Client: The target is a DUF1488 domain-containing protein from Herbaspirillum.

Target sequence: MDIEVMGQYEIVLEAFSNLSNTGWMPFVTIYRGRSSSRRSICVVQRQRVETNLPAHSREQAIEAARAFAAQRIGNGRL

Starting nanobody, numbered sequentially along the chain: QVQLVESGGGVVQPGRSLRLSCAASGSISRISSMGWYRQAPGKQRELVASISIGDGSTNYADSVKGRFTISRDNSKNTMYLQMNSLKPEDTAVYYCYAEVKVRLRSGGYFPFDYWGQGTQVTVSS

Here is the predicted structure of the unmutated complex.
């Protein structure tokens, strides 16, 4: 589990092995505000990041989740 | 929508057995595969076992092979994890997981995923 800050947002990045144990599933959660604050609001509930090709490593899955979060925050599609 | 509810967790001594259940409800006819994941404190969530609904094929983590058995009762839409010869290292929250793959006209699949809330398994003296 990786937690990163993007402007006013905190993002939680996760990667789990898929059911066939052949690749990795990326997941993302996005909060507005610090996750430790009572004012923090979950603006993107934990969801699987869709990719065209399965990630071959945990690191590749984390990068895909990070890219998804950056795109959602940058486009305002929260 | 698919909802998953786990049960059967508890506190047991090493060497004992537990059976976990995961009841699936909602739009369950399209579930393609199900499985169990576990997460111990401070560790990453890891795959324990999985079962394909179509052909019944199974997959197990090396750490549980020969001790754990995944199965499914189609009539009850319930998946089970029989956990034998439990060790302290098996202590974790166990999560049920289901995947729905919807065939696209383009020939690919669109996956949906669903998680249960988890059930605690504690193996200690």
């Amino acid at each position: 589990m990786d937690i990163e800050v993007m402007g006013q947002y905190e993002i939680v990045l996760e990667a789990f092995s898929n059911l066939s144990n052949t690749g990795w599933m990326p997941f993302v959660t996005i909060y507005r505000g610090r996750s430790s604050s009572r004012r923090s609001i979950c603006v993107v509930q934990r969801q699987r990041v869709e990719t065209n090709l399965p990630a071959h490593s945990r690191e590749q899955a984390i990068e895909a989740a990070r890219a998804f979060a950056a795109q959602r925050i940058g486009n305002g599609r929260l | 929508q698919v909802q998953l509810v786990e049960s059967g967790g508890g506190v047991v001594q090493p060497g004992r057995s537990l059976r976990l259940s995961c009841a699936a409800s909602g739009s369950i006819s399209r579930i393609s595969s199900m499985g169990w994941y576990r997460q111990a404190p401070g560790k990453q969530r890891e795959l324990v076992a999985s079962i394909s609904i179509g052909d019944g094929s199974t997959n197990y983590a090396d750490s549980v092979k020969g001790r754990f058995t995944i199965s499914r009762d189609n009539s009850k839409n319930t998946m089970y994890l029989q956990m034998n010869s439990l060790k302290p290292e098996d202590t974790a929250v166990y999560y049920c997981y289901a995947e729905v793959k919807v065939r696209l006209r383009s020939g690919g699949y669109f996956p949906f995923d669903y998680w249960g809330q988890g059930t605690q398994v504690t193996v200690s003296s």

Consultant: Every effect described here is judged at the interface of a computationally predicted structure, and none is measured.

Client: The first round combines Y97R and D113K, both in the nanobody's CDR3. What happens?

Consultant: The pair is predicted to be harmful. In the starting design, Tyr97 lies against the target's Leu19 and Met25 and hydrogen-bonds to its Arg48, while Asp113 rests on the target's Phe27 and Arg48. The variant has no reliable placement. Two new positive charges near Arg48 may be repelled, though the mutations cannot be judged separately.

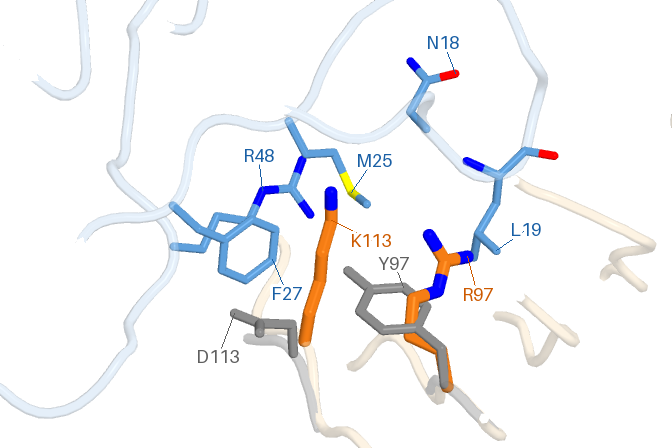
Y97R and D113K overlaid on the starting pose near target Leu19, Met25, Phe27 and Arg48, with old side chains gray, new ones orange and target residues blue. In every panel, a dashed line is a polar contact in that particular model; the text counts only contacts that most of the models share.

Client: What about D113E on the starting design?

Consultant: Predicted affinity decreases. Glutamate keeps the negative charge and adds just one methylene group, yet the model no longer settles on a binding mode. The space that Asp113 occupies beside the target's Phe27 and Arg48 may not suit a longer side chain.

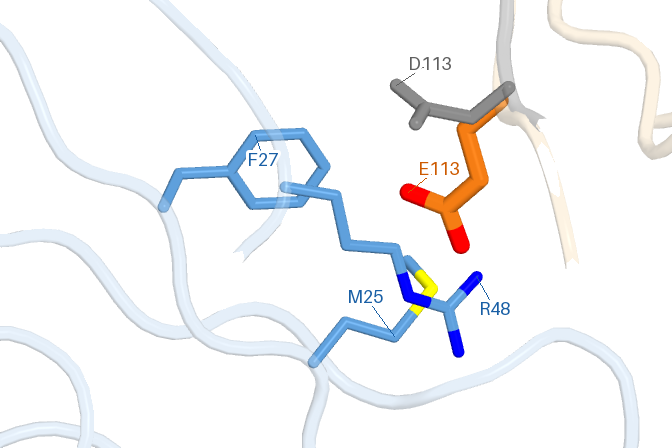
D113E overlaid on the starting pose, with target Met25, Phe27 and Arg48.

Client: How does P111F, also in CDR3, fare?

Consultant: It is predicted to stabilize the complex, and this design becomes the current lead. Pro111 has no consistent contact with the target, whereas Phe111 lies against the target's Arg48. An aromatic ring is a good partner for arginine's flat, positively charged end, which may explain the gain. The nanobody's Glu99 also picks up a contact with target Leu19.

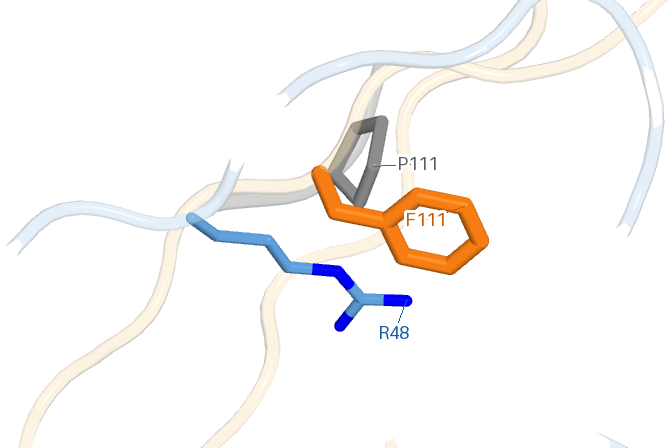
P111F beside target Arg48.

Client: And G35I, in CDR1?

Consultant: That variant is much less likely to bind, by the model. Gly35 only grazes the target's Leu19, and with isoleucine there the nanobody cannot be placed with confidence. Leu19 is already surrounded by the nanobody's Tyr37, Leu47, Ser50 and Tyr97, so a branched side chain probably takes up room that the leucine needs.

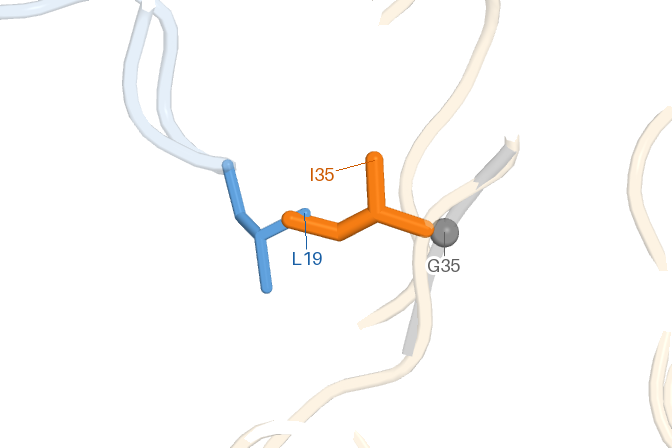
G35I overlaid on the lead's pose, next to target Leu19.

Client: What does F111Q do to the current lead?

Consultant: Predicted affinity decreases sharply. The ring that covers the target's Arg48 gives way to a flexible, polar amide, and no dependable pose remains. This suggests that the benefit at position 111 comes from the phenylalanine itself, and that simply removing proline is not enough.

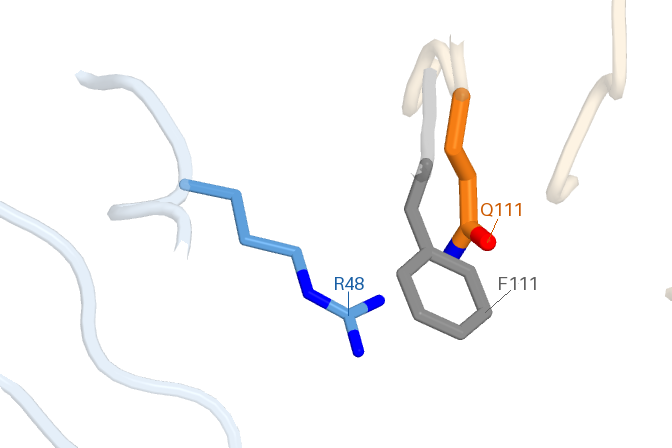
F111Q overlaid on the lead's pose, with target Arg48.

Client: What is the prediction for D113G?

Consultant: It is predicted to be helpful and is carried forward. In the lead going into this round, Asp113 rests on the target's Phe27, while Gly113 just brushes Phe27 and Arg48. The gains appear elsewhere: the nanobody's Tyr97 now reaches Phe27, and its framework residue Trp115 reaches target Arg46. Removing the side chain may let these aromatic neighbors settle more closely onto the target.

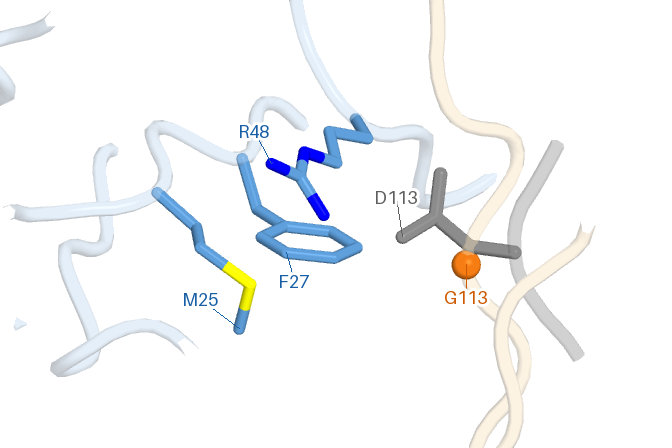
D113G with target Met25, Phe27 and Arg48.

Client: Next come S33G in CDR1 and N59Y in CDR2, together. What is the result?

Consultant: Predicted affinity increases, and the current lead takes on both mutations. Position 33 skims the target's Leu19 as either serine or glycine. Asn59 hydrogen-bonds to the backbone of Leu19, whereas Tyr59 lies against Asn21, further along the same target loop, and hydrogen-bonds to it. The nanobody's Leu47 gains a contact with Asn21 too. Tyrosine offers both a ring and a hydroxyl to this polar residue, but neither mutation is tested alone, so the credit belongs to the pair.

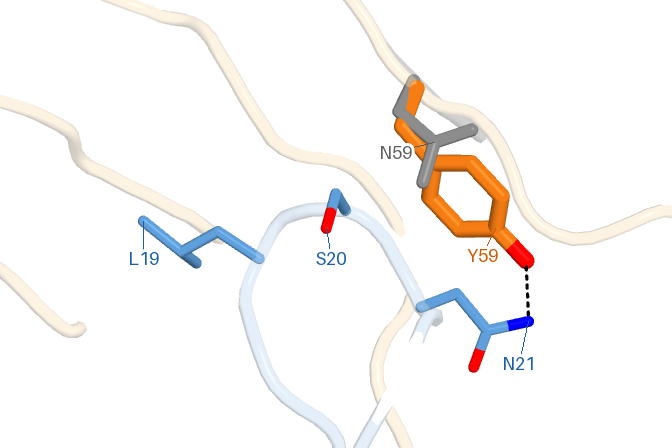
N59Y beside target Leu19, Ser20 and Asn21.

Client: How about Y59G with Y97W?

Consultant: Together they are predicted to destabilize the complex severely, leaving no trustworthy pose. Glycine cannot make the side-chain contacts that Tyr59 has with the target's Asn21. Tryptophan is still aromatic, but it is bulkier than Tyr97, which fits against target Leu19, Met25 and Phe27, and it has no hydroxyl to offer Arg48. Either change could be responsible.

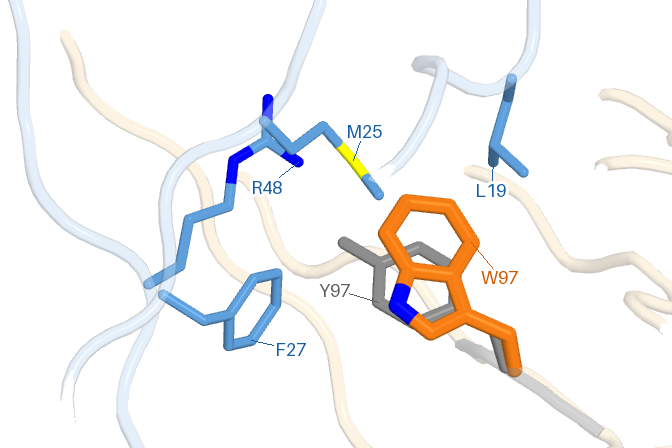
Y97W overlaid on the lead's pose, among target Leu19, Met25, Phe27 and Arg48.

Client: Suppose G33S and F111P restore two of the starting residues?

Consultant: This is predicted to be very harmful. Position 33 has only a glancing contact with the target's Leu19, but proline removes the ring lying on target Arg48, and the model finds no convincing arrangement. Losing that ring is a plausible cause, although the serine may contribute. The starting design has a pose with both residues, so their effect seems to depend on the rest of the sequence.

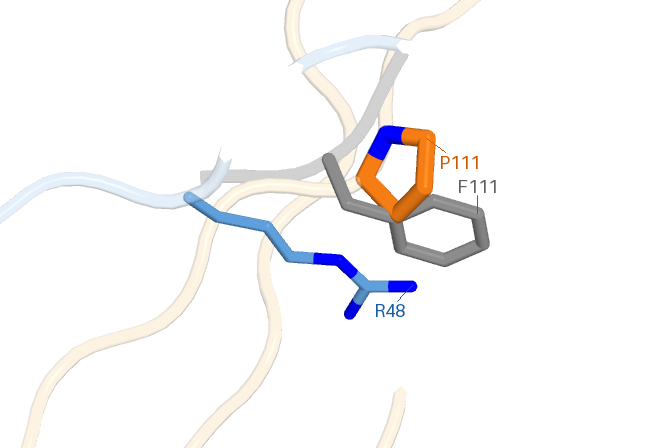
F111P overlaid on the lead's pose, next to target Arg48.

Client: What happens with G113Q?

Consultant: By the model, binding becomes far less likely. Gly113 sits at the edge of the target's Phe27 and Arg48, and putting glutamine there leaves the pose uncertain. Glutamine is neutral and about as long as glutamate, so their shared outcome points to size more than charge.

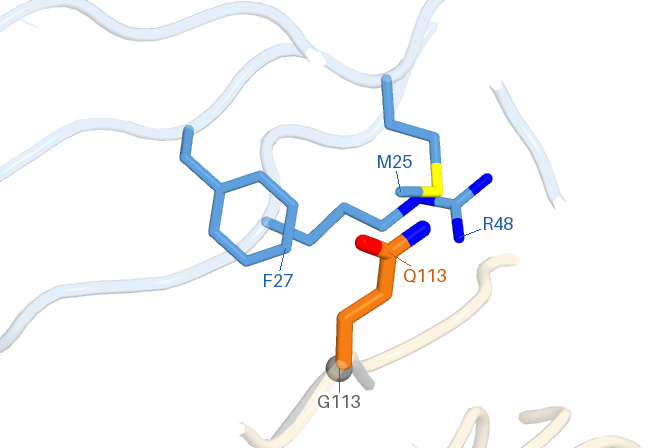
G113Q overlaid on the lead's pose, with target Met25, Phe27 and Arg48.

Client: And Y97K combined with F111W?

Consultant: A large drop in affinity is predicted, and no binding mode stands out. Lysine replaces the ring that Tyr97 sets against the target's Leu19, Met25 and Phe27, and it brings a positive charge toward target Arg48. Tryptophan could in principle lie on Arg48 as Phe111 does, but this pairing cannot show whether the larger ring fits.

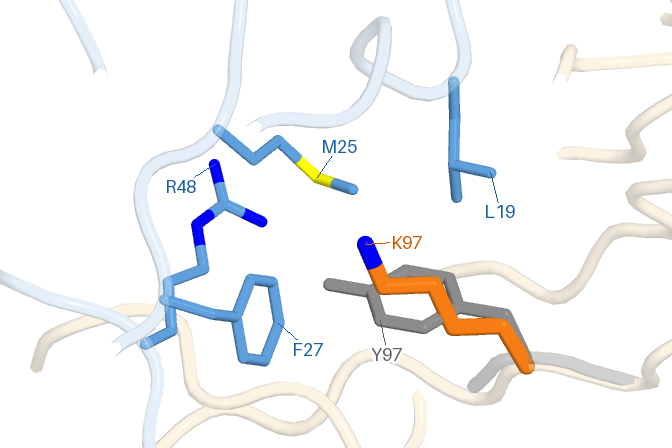
Y97K overlaid on the lead's pose, among target Leu19, Met25, Phe27 and Arg48.

Client: What does the model make of G113R?

Consultant: It is predicted to destabilize the complex greatly. The nanobody adopts a different pose, in which Arg113 has no lasting contact with the target. In the lead's arrangement, this long, positive side chain would start right beside the target's Phe27 and Arg48, so crowding is a likely cause, perhaps with charge repulsion added.

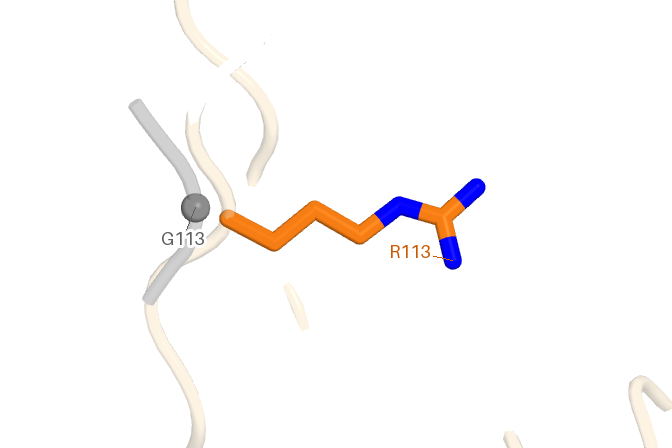
G113R with the earlier nanobody laid onto the variant's pose, and no target residue near enough to draw.

Client: How do S50V in CDR2 and E99L in CDR3 do together?

Consultant: Predicted affinity decreases steeply. Ser50 and Glu99 both touch the target's Leu19, and each adds a polar interaction: Ser50 a hydrogen bond to the Leu19 backbone, and Glu99 a salt bridge with target Arg48. Valine and leucine are hydrophobic like Leu19, but their side chains can form neither interaction, and the variant has no credible pose. How much each loss matters is unresolved.

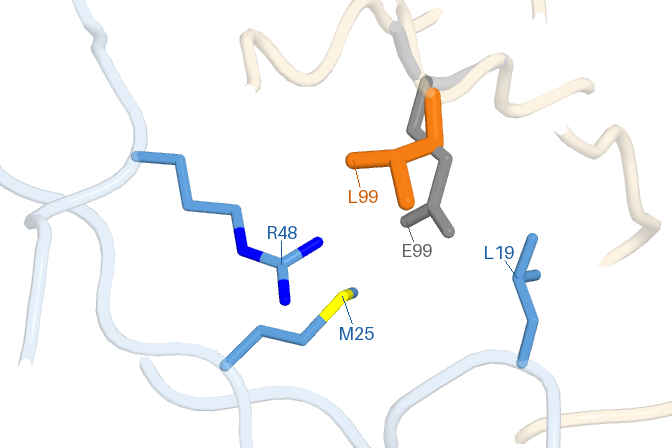
E99L overlaid on the lead's pose, with target Leu19, Met25 and Arg48.

Client: What about F111P with G113E?

Consultant: The combination is predicted to be strongly harmful, with the nanobody's placement left in doubt. Proline takes Phe111's ring off the target's Arg48, and glutamate puts a long side chain where glycine just skirts target Phe27 and Arg48. Both fit the earlier results at these positions, and a negative charge near the arginine does not make up for them.

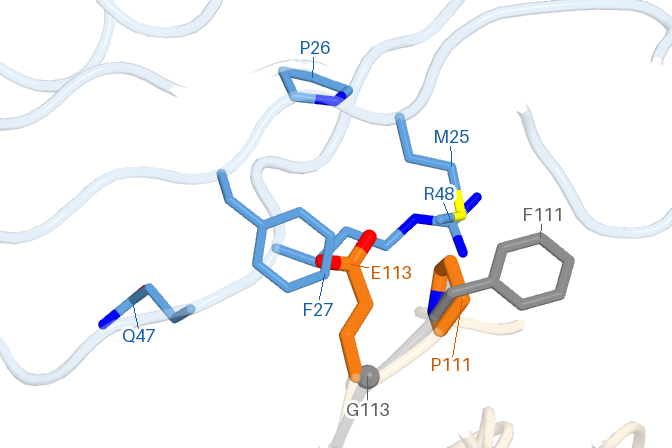
F111P and G113E overlaid on the lead's pose, near target Met25, Phe27, Gln47 and Arg48.

Client: And if Y59K is paired with Y97I?

Consultant: The model rates this design much less likely to bind and cannot dock it reliably. Lysine removes Tyr59's ring from the target's Asn21. Isoleucine keeps position 97 hydrophobic, but it is shorter than tyrosine and its side chain cannot hydrogen-bond to target Arg48. Every replacement of Tyr97 so far has scored below its lead, though always alongside a second mutation.

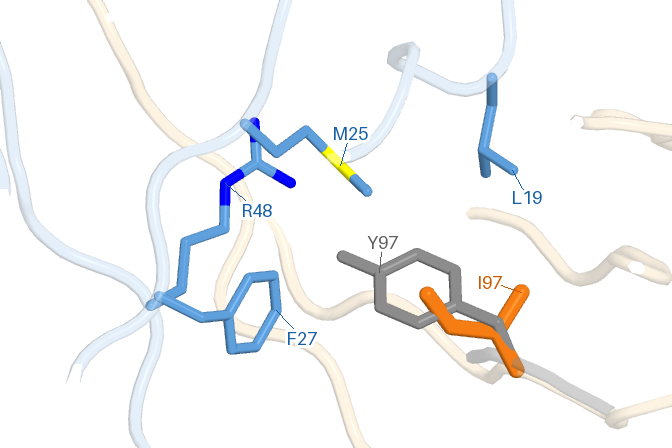
Y97I overlaid on the lead's pose, among target Leu19, Met25, Phe27 and Arg48.

Client: What is the effect of Y109P, in CDR3?

Consultant: It is predicted to be harmless, with no clear gain, so the current lead stays. Neither Tyr109 nor Pro109 keeps up any contact with the target. That probably explains why so drastic a change in side chain and backbone freedom makes little difference.

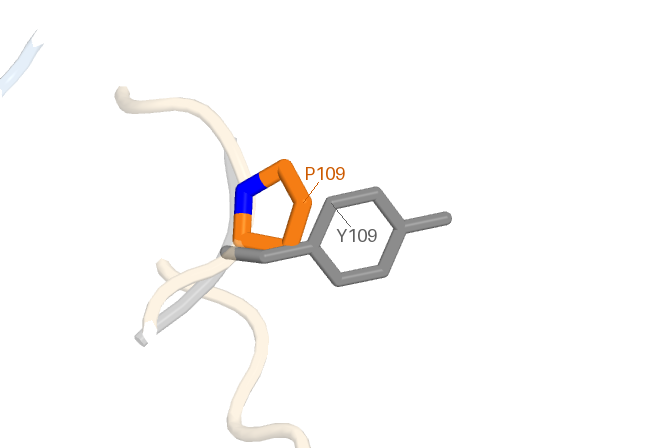
Y109P, with no target residue close enough to be drawn.

Client: And F110Y, next door?

Consultant: Predicted affinity is essentially unchanged, and the lead keeps its phenylalanine. Both rings rest on the target's Glu50. The added hydroxyl makes no new hydrogen bond with the target, so it seems to be tolerated without contributing.

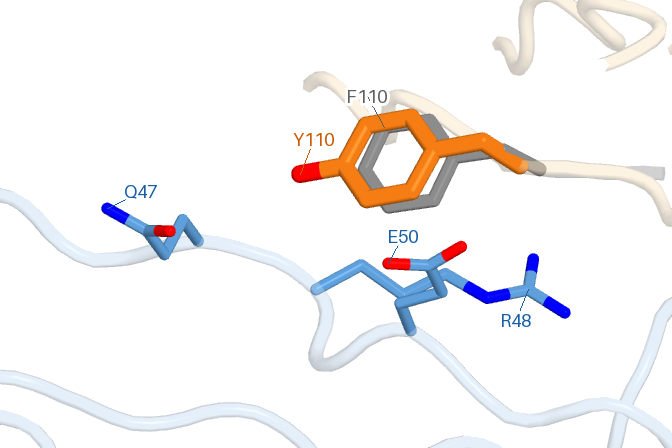
F110Y with target Gln47, Arg48 and Glu50.

Client: How does E99Y with F111W turn out?

Consultant: These mutations are predicted to destabilize the complex substantially, and no firm pose emerges. Tyrosine gives up Glu99's salt bridge with the target's Arg48 and adds bulk near target Leu19, while tryptophan enlarges the ring on that same arginine. Lost charge pairing or crowding could account for it, and tryptophan at 111 remains untested by itself.

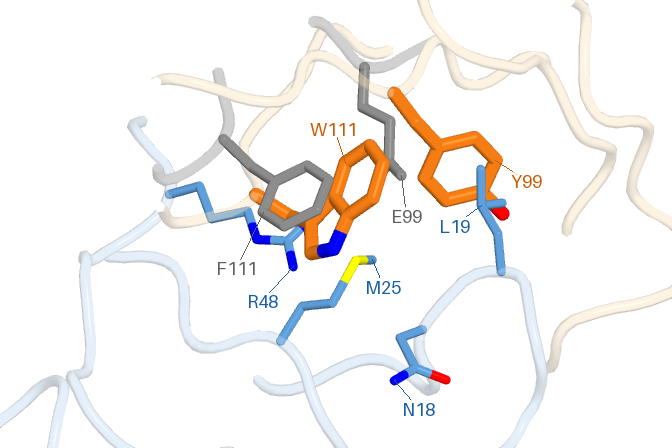
E99Y and F111W overlaid on the lead's pose, near target Asn18, Leu19, Met25 and Arg48.

Client: Which design is best overall?

Consultant: The one carrying S33G, N59Y, P111F and D113G. The model is confident of its interface and finds it far more likely to bind than the starting design.

Its sequence is: QVQLVESGGGVVQPGRSLRLSCAASGSISRISGMGWYRQAPGKQRELVASISIGDGSTYYADSVKGRFTISRDNSKNTMYLQMNSLKPEDTAVYYCYAEVKVRLRSGGYFFFGYWGQGTQVTVSS

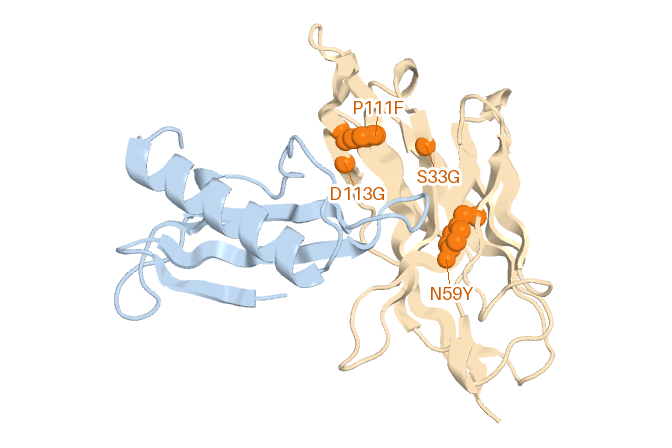
The whole final complex, with the target pale blue, the nanobody pale orange and the side chains that differ from the start as orange spheres.

Client: So what does this target want from a binder?

Consultant: The predictions favor a close fit around two of its loop residues, Leu19 and Arg48. Leu19 is enclosed by the nanobody's Tyr37, Leu47, Ser50, Tyr97 and Glu99, with glycine at 35 apparently leaving it room. Arg48 is met by an acid at 99, a hydrogen-bonding tyrosine at 97 and a phenylalanine at 111. Of those three, only Phe111 is supported by single mutations.

Around this core, the predictions favor aromatic side chains. The nanobody's Tyr97 and Trp115 cover Phe16, Met25 and Phe27 on the target's strands. Tyr59, which arrives together with Gly33, engages target Asn21, and either phenylalanine or tyrosine at 110 can rest on target Glu50. The framework adds hydrogen bonds from Tyr37 to the backbone of target Ser17 and from Gln44 to target Arg58. Position 109 appears to contribute little.

The predictions argue against bulk at 35, glutamine at 111 and long side chains of any charge at 113, where glycine does best. On the weaker evidence of paired mutations, they also disfavor replacing Ser50, Tyr59, Tyr97 or Glu99, and bringing positive charge close to the target's Arg48.